Minibinder design against a Halobiforma lacisalsi peptidase M26 N-terminal domain-containing protein

This site, on a peptidase M26 N-terminal domain-containing protein from Halobiforma lacisalsi, mixes greasy side chains with exposed backbone. It presents a strand edge beside a patch rich in isoleucine, valine and glycine, so a binder has to cover nonpolar surface without leaving the backbone's polar groups short of partners. All structures here are predicted, and the shifts in binding come from a model's assessment of those interfaces, not from experiment.

Target sequence: MIFMATEISTMDDLQAIQGDLSGDYVLTDDLDALDYDWTPIGDQFEGPFTGTFDGNGHTIDGLSLDNGTDGPAALFGLAYGCTIKNVRLHNVWFQGAYAAGLIATGQPDLVGNIEVTGRIEGEYGAGGIIARVEEPSGGGEA

Starting binder, 71 residues: MIRIRIDYEGGYVDATVSLDDDPNKPDFSVRLDNTEDADEEAADFVAEFIKLAKLLGLSEDEDLEVDITED

Backbone model:
């Protein structure tokens, strides 16, 4: 079976995930995110990321966002029911209400093989991987 | 086995989580530099990684080892 994932090779391709939050994506190149005007993928207006994101062992380097004490700061702002794997986020600088390397708020189905380096400052919550893990809606959370 | 290793010092926190039989190939690796409250952030990482273990379907009480080192 051949996967028909959408290939991401530029920062514009990465940001464009906001236009199709349920798609399947794979990085095919390292990304230099220095000075890119980043908006986290997934938000309350367009909804959460629900698809698949495979970093494929590639690096996203220098991603930054300073939302002060308001708004999320992460690669994904809102992500639920998704798979995110093989992601290397290097030299991030995130500052916001909830700040994390990978997910500001969410509950993915599977997260694996994640590497994050940099600076993360969350006014109301911070995490290396996920700043705010939502409780499962129908799961057996204790 | 889930192994949480946190190494910290004034100015950084380095944390890893290993979910399989290869403790030298962690499933999660985080290094945050220039943190003023590294000891408080180390505690927050333990809490975060325990929540991640629950998300991955592993018991919080079994097969969990936490190793915290201050340099």

The binder's third strand, from D27 to D33, pairs backbone to backbone with the target between N113 and G118. Its first helix lies over target Q107, P108 and G127 to I130. Each trial alters the template, meaning the best design so far. Changes always refer to the binder.

Trial 1. D33E+E48F+L52A+L56F is predicted to be severely damaging. The variant has no reliable pose, so only the old contacts can be read. On the helix, E48 hydrogen-bonds to the backbone of target G128, I129 and I130, which phenylalanine's ring cannot do, and L52 covers I129 and I130, which alanine would struggle to reach. Either loss could matter, but neither is separated from the changes at strand residue D33 and helix residue L56.

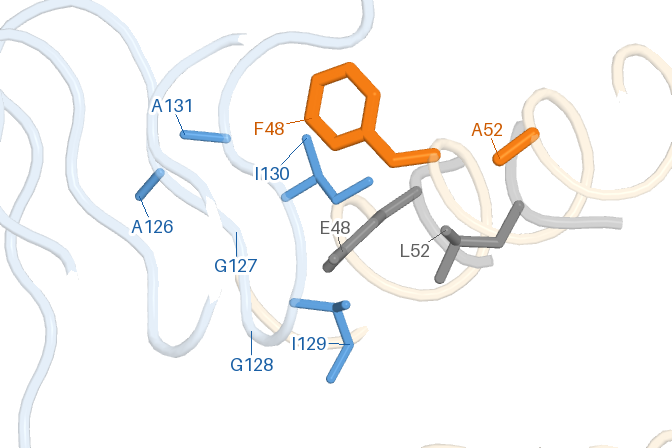
E48F and L52A laid onto the template's pose near target G127 to I130, with old side chains gray, new ones orange and target residues blue. The close-ups each come from a single predicted structure, whose polar contacts are dashed; the description keeps to bonds found in a majority of the models.

Trial 2. D27S+V30L+L32M+L56F is expected to reduce affinity sharply. The model cannot place this variant with confidence. In the template strand, D27 pairs with target N113 and I114, V30 rests on V116, G128 and I129, and L32 meets I120, while L56 only grazes V111. The replacements at 30, 32 and 56 stay nonpolar, so poor shape is a possible cause.

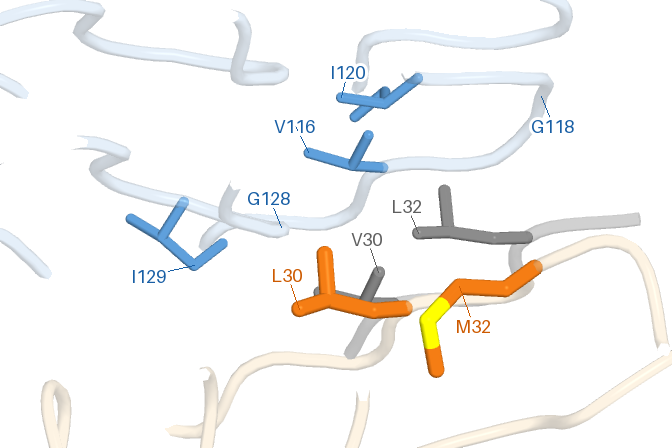
V30L and L32M overlaid on the template's pose, with target V116, I120, G128 and I129.

Trial 3. R31E+L32A+L55P is expected to give a much weaker binder. No dependable pose emerges. Alanine trims the strand side chain that covers target I120, and proline, which tends to break helices, replaces the leucine lying against Q107 and P108. R31E also reverses a charge where the strand pairs with V116 and G118. The blame cannot be divided among them.

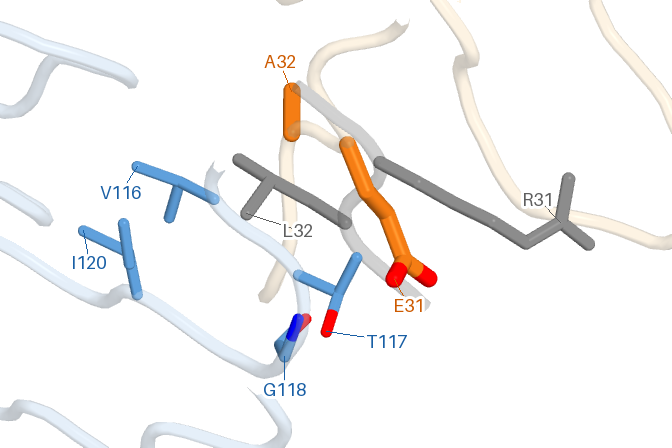
R31E and L32A superposed on the template's pose, beside target V116 to G118 and I120.

Trial 4. D20P+D33E+N34Q+D44N is predicted to strengthen binding. At the strand's end, E33 keeps the backbone bond to target G118, and now also lies against R119 and forms a salt bridge with it. Glutamate's extra methylene plausibly supplies the reach. Loop residues P20 and Q34 and helix residue N44 make no lasting target contact. Elsewhere, D27 gains contacts with G112 and N113 and L32 with T117, while S29 leaves E115 and F45 eases off G128. The salt bridge is an attractive explanation, though it is not isolated. All four changes enter the template.

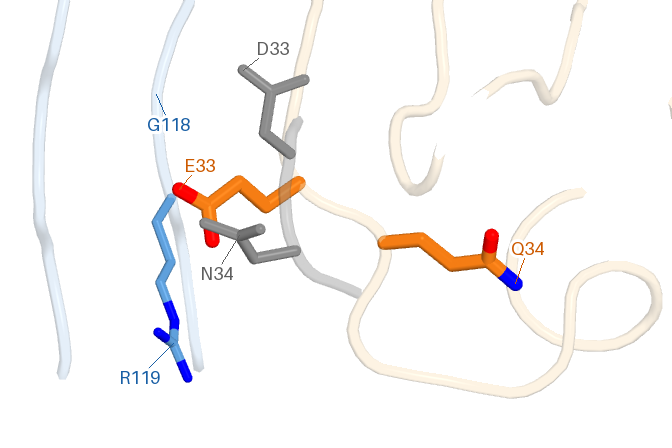
D33E and N34Q with target G118 and R119.

Trial 5. F28S+R31H+E33Y+T35I is predicted to weaken binding greatly. The resulting pose is too uncertain to interpret. Serine removes the strand's aromatic ring from target V111, G112, I114 and I129, and tyrosine gives up the charge that pairs with R119. These look like the costliest losses, although R31, over T117, and loop residue T35, against E121, change with them.

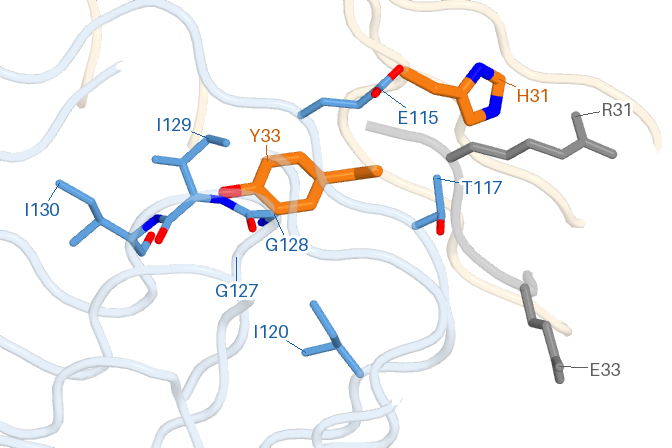
E33Y and R31H laid onto the template's pose, with target E115, T117, I120 and G127 to I130.

Trial 6. D27F+R31H+F45Y is predicted to be advantageous. F27 retains the strand pairing with target N113 and I114, and trades aspartate's side-chain hydrogen bond to the N113 backbone for contact with V111. Its neighbor F28 loses touch with G112. H31 makes the same contacts as arginine, and Y45 on the helix only brushes G127 and G128. Added nonpolar cover or the removal of a charge at 27 may help, but the credit belongs to the set, which is carried forward.

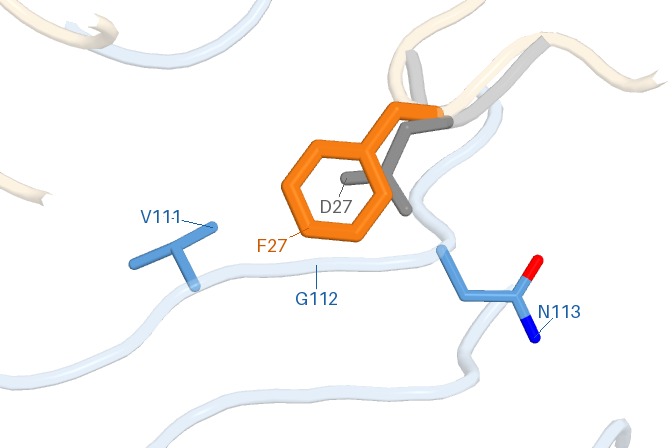
D27F next to target V111, G112 and N113.

Trial 7. F27N is expected to enhance affinity. Asparagine gives up the contact with target V111, stays against G112 and restores the side-chain hydrogen bond to the N113 backbone. This suggests that a polar partner for the backbone is worth more here than extra nonpolar cover, and the amide provides one without aspartate's charge. N27 joins the template.

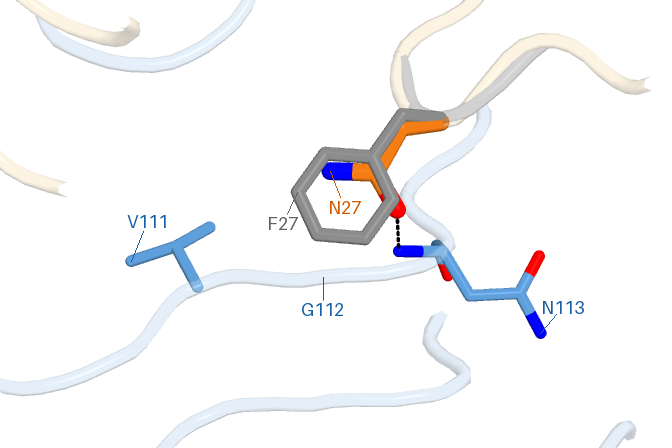
F27N with target V111, G112 and N113.

Trial 8. N27E+S29K+H31R+L55M is expected to yield a weaker binder. The loss comes despite new contacts: strand residue K29 forms a salt bridge with target E115, and M55 on the helix extends to V133. R31 keeps histidine's contacts. E27 still bonds to the N113 backbone, but it no longer rests on G112 and it brings back a negative charge. That may offset the gains, although the contacts do not settle the cause.

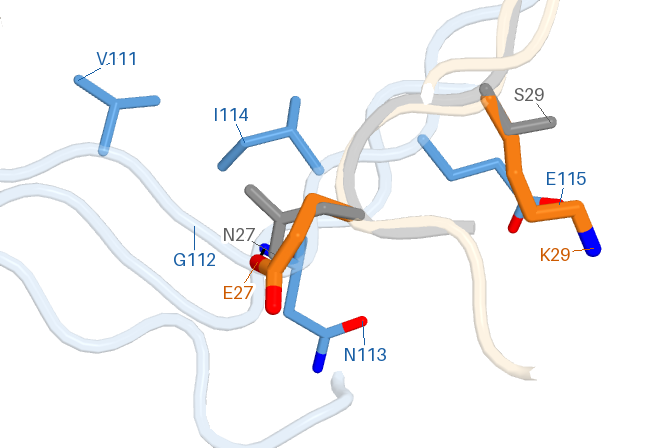
N27E and S29K along target V111 to E115.

Trial 9. F28I+E48D+K54D is predicted to be highly damaging. I28 holds on to target I129 but loses V111 and I114. D48 loses the hydrogen bonds to the backbone of G128, I129 and I130 and only skims that region. Helix position 54 has no stable contact with either side chain. Both the strand and the helix thus give up interactions, and L52 picking up V111 apparently does not compensate.

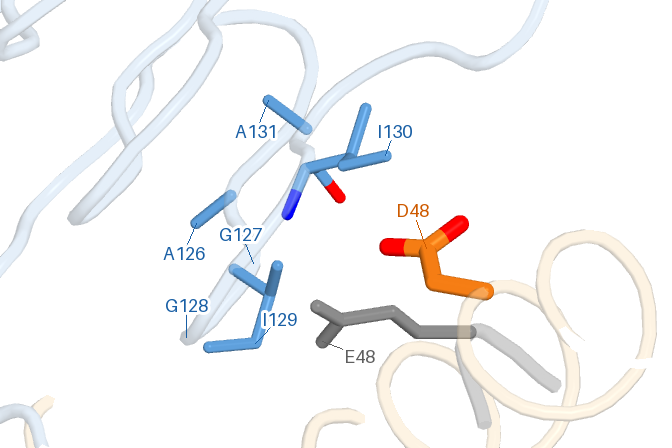
E48D beside target A126 to A131.

Trial 10. H31R is predicted to be tolerated, with essentially no change in binding. Arginine loses histidine's contact with target T117 but keeps the bonds to V116 and G118, which are made by the main chain. This return to arginine suggests that R31H contributes little in trial 6 and that H31R is not the main cost in trial 8. The template keeps H31.

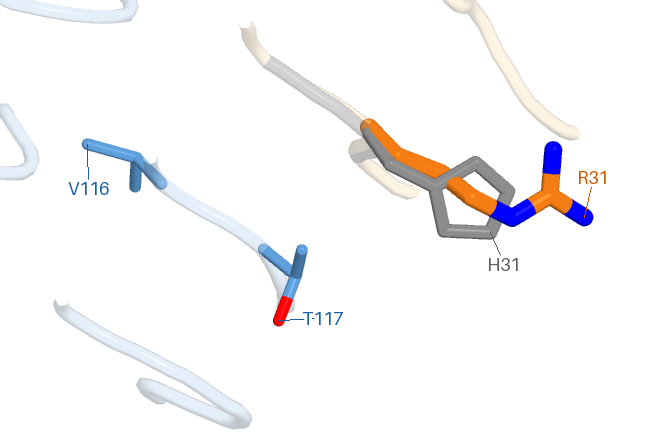
H31R with target V116 and T117.

Trial 11. E48D is expected to reduce affinity steeply. As in trial 9, the hydrogen bonds to target G128, I129 and I130 disappear, leaving only glancing contact with A126, G127 and I130. The charge is the same, so the likely issue is length: one methylene shorter, the carboxylate cannot reach from the helix to the loop's backbone NH groups. This change alone could account for a large loss in trial 9.

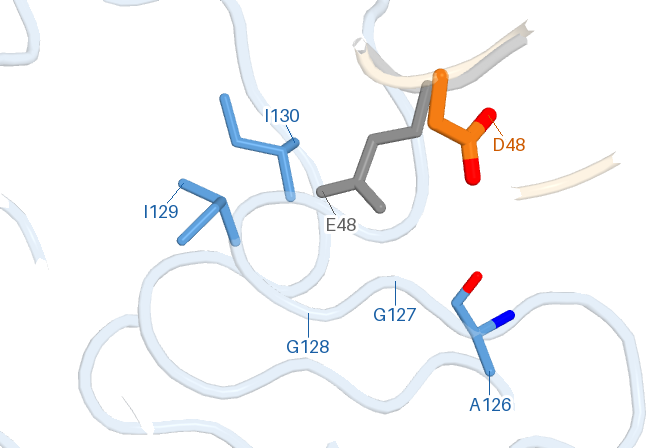
E48D facing target A126 to I130.

Trial 12. F28V+H31L+L32Q+E48N is predicted to weaken binding drastically. No trustworthy pose is available. Valine shrinks the side chain covering target V111, I114 and I129, leucine replaces histidine over T117, and glutamine puts a polar group where L32 meets I120. Asparagine at 48 is as short as aspartate and uncharged, so it probably also misses the loop backbone.

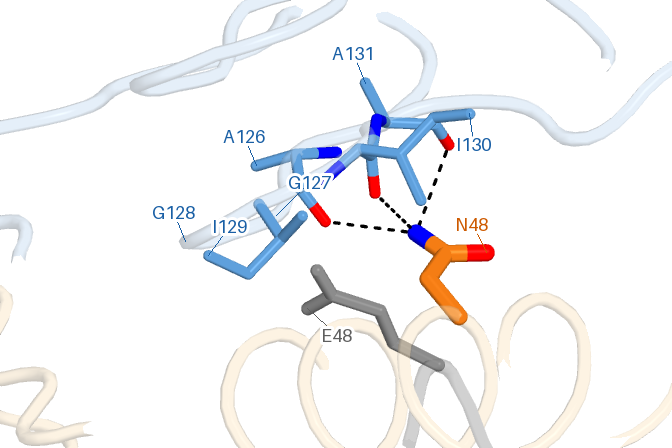
E48N near target A126 to A131.

Trial 13. E41M is expected to make a far weaker binder. Neither glutamate nor methionine at this helix position has a persistent target contact. The only difference is that V30 gains target I129, as it also does in the neutral trial 10, so the contacts do not explain the result. An effect on the binder's own helix is conceivable.

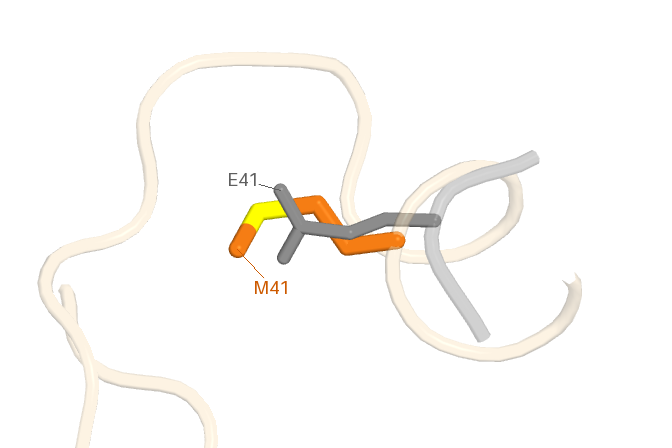
E41M, with no target residue near enough to be drawn.

Trial 14. F28I is predicted to be damaging. Isoleucine stays against target I114 and I129 but no longer reaches V111. Both side chains are hydrophobic, so the broader ring probably spans this patch better. The penalty is smaller than that of E48D alone.

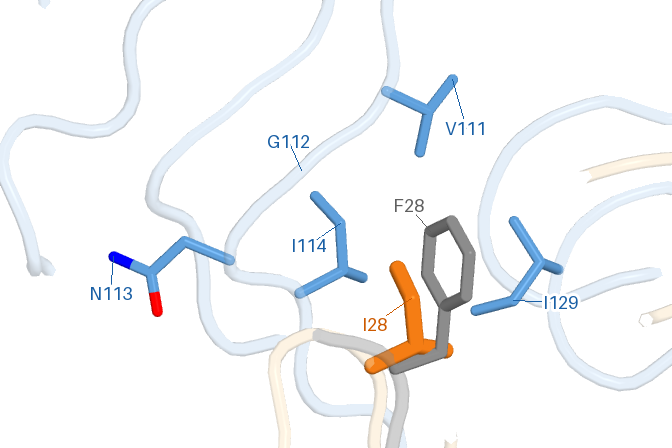
F28I among target V111 to I114 and I129.

Trial 15. Y45L+E48D+L56M is expected to reduce affinity by a wide margin. All three changes lie on the helix. L45 only grazes target G128, as tyrosine does, and M56 adds V111 to the existing contact with L110. D48 lies against I130 but again lacks the backbone hydrogen bonds, and L32 slips off T117. Given trial 11, E48D is the likeliest cause.

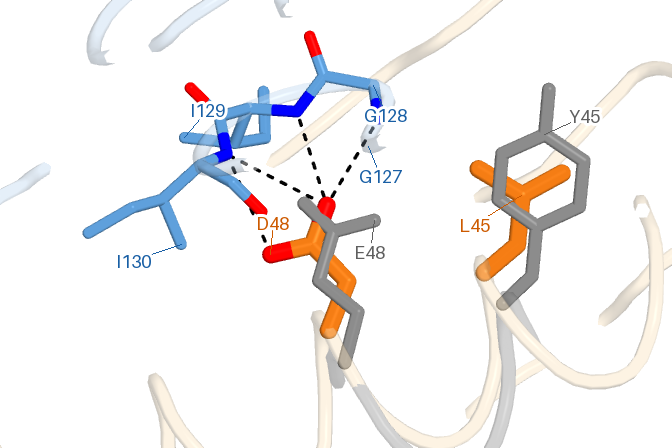
E48D and Y45L with target G127 to I130.

Trial 16. N27D+F28I+Y45L+L56M is predicted to weaken binding severely. D27 reproduces asparagine's contacts but adds a charge, and L45 stays at the fringe of target G128. I28 touches G112 but again misses V111, M56 loses L110, and the salt bridge from E33 to R119 breaks. The drop exceeds that of F28I alone, which suggests that the other changes add to the cost.

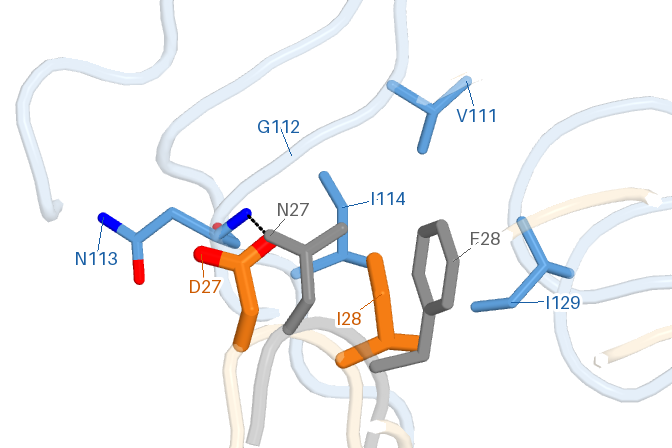
N27D and F28I with target V111 to I114 and I129.

Trial 17. H31W is predicted to be damaging. Tryptophan keeps the backbone bonds to target V116 and G118 and the contact with T117, so no lost contact accounts for the outcome. Since histidine and arginine fare alike, the bulky, largely nonpolar indole may simply suit this strand position less well.

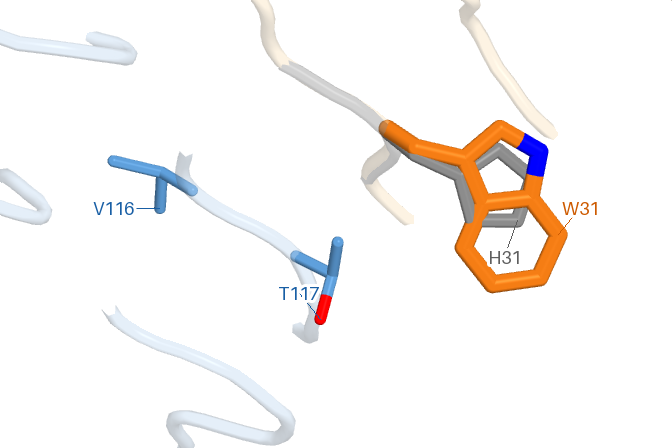
H31W beside target V116 and T117.

The best design is the template from trial 7, carrying D20P+D27N+R31H+D33E+N34Q+D44N+F45Y. Its interface is modelled with confidence, and it is expected to be a much stronger binder than the starting design.

Final sequence: MIRIRIDYEGGYVDATVSLPDDPNKPNFSVHLEQTEDADEEAANYVAEFIKLAKLLGLSEDEDLEVDITED

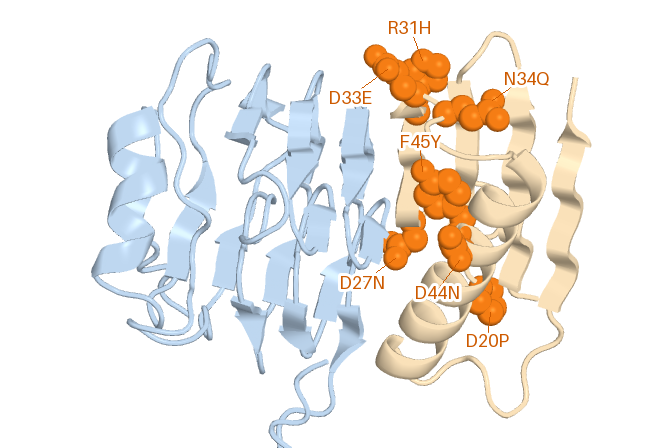
The final complex, with the target pale blue, the binder pale orange and side chains that differ from the start shown as orange spheres.

The predictions favor a binder whose strand pairs with target N113 to G118 through positions 27, 29, 31 and 33, and whose helix places a glutamate at 48 against the backbone of G128 to I130. Single changes support that long carboxylate, a phenylalanine at 28 spanning V111, I114 and I129, and an asparagine at 27 bonding to the N113 backbone. Histidine and arginine serve about equally at 31. With evidence only from combined changes, the predictions also favor a glutamate at 33 facing R119, valine at 30, and leucines at 32, 52, 55 and 56 to cover the surrounding nonpolar surface.

They disfavor shortening E48, shrinking F28, placing tryptophan at 31 and, for reasons the interface does not reveal, methionine at 41. Proline in the helix and an acidic residue at 27 also look unpromising, though neither is tested alone. An added salt bridge or nonpolar contact does not by itself ensure a gain in predicted affinity.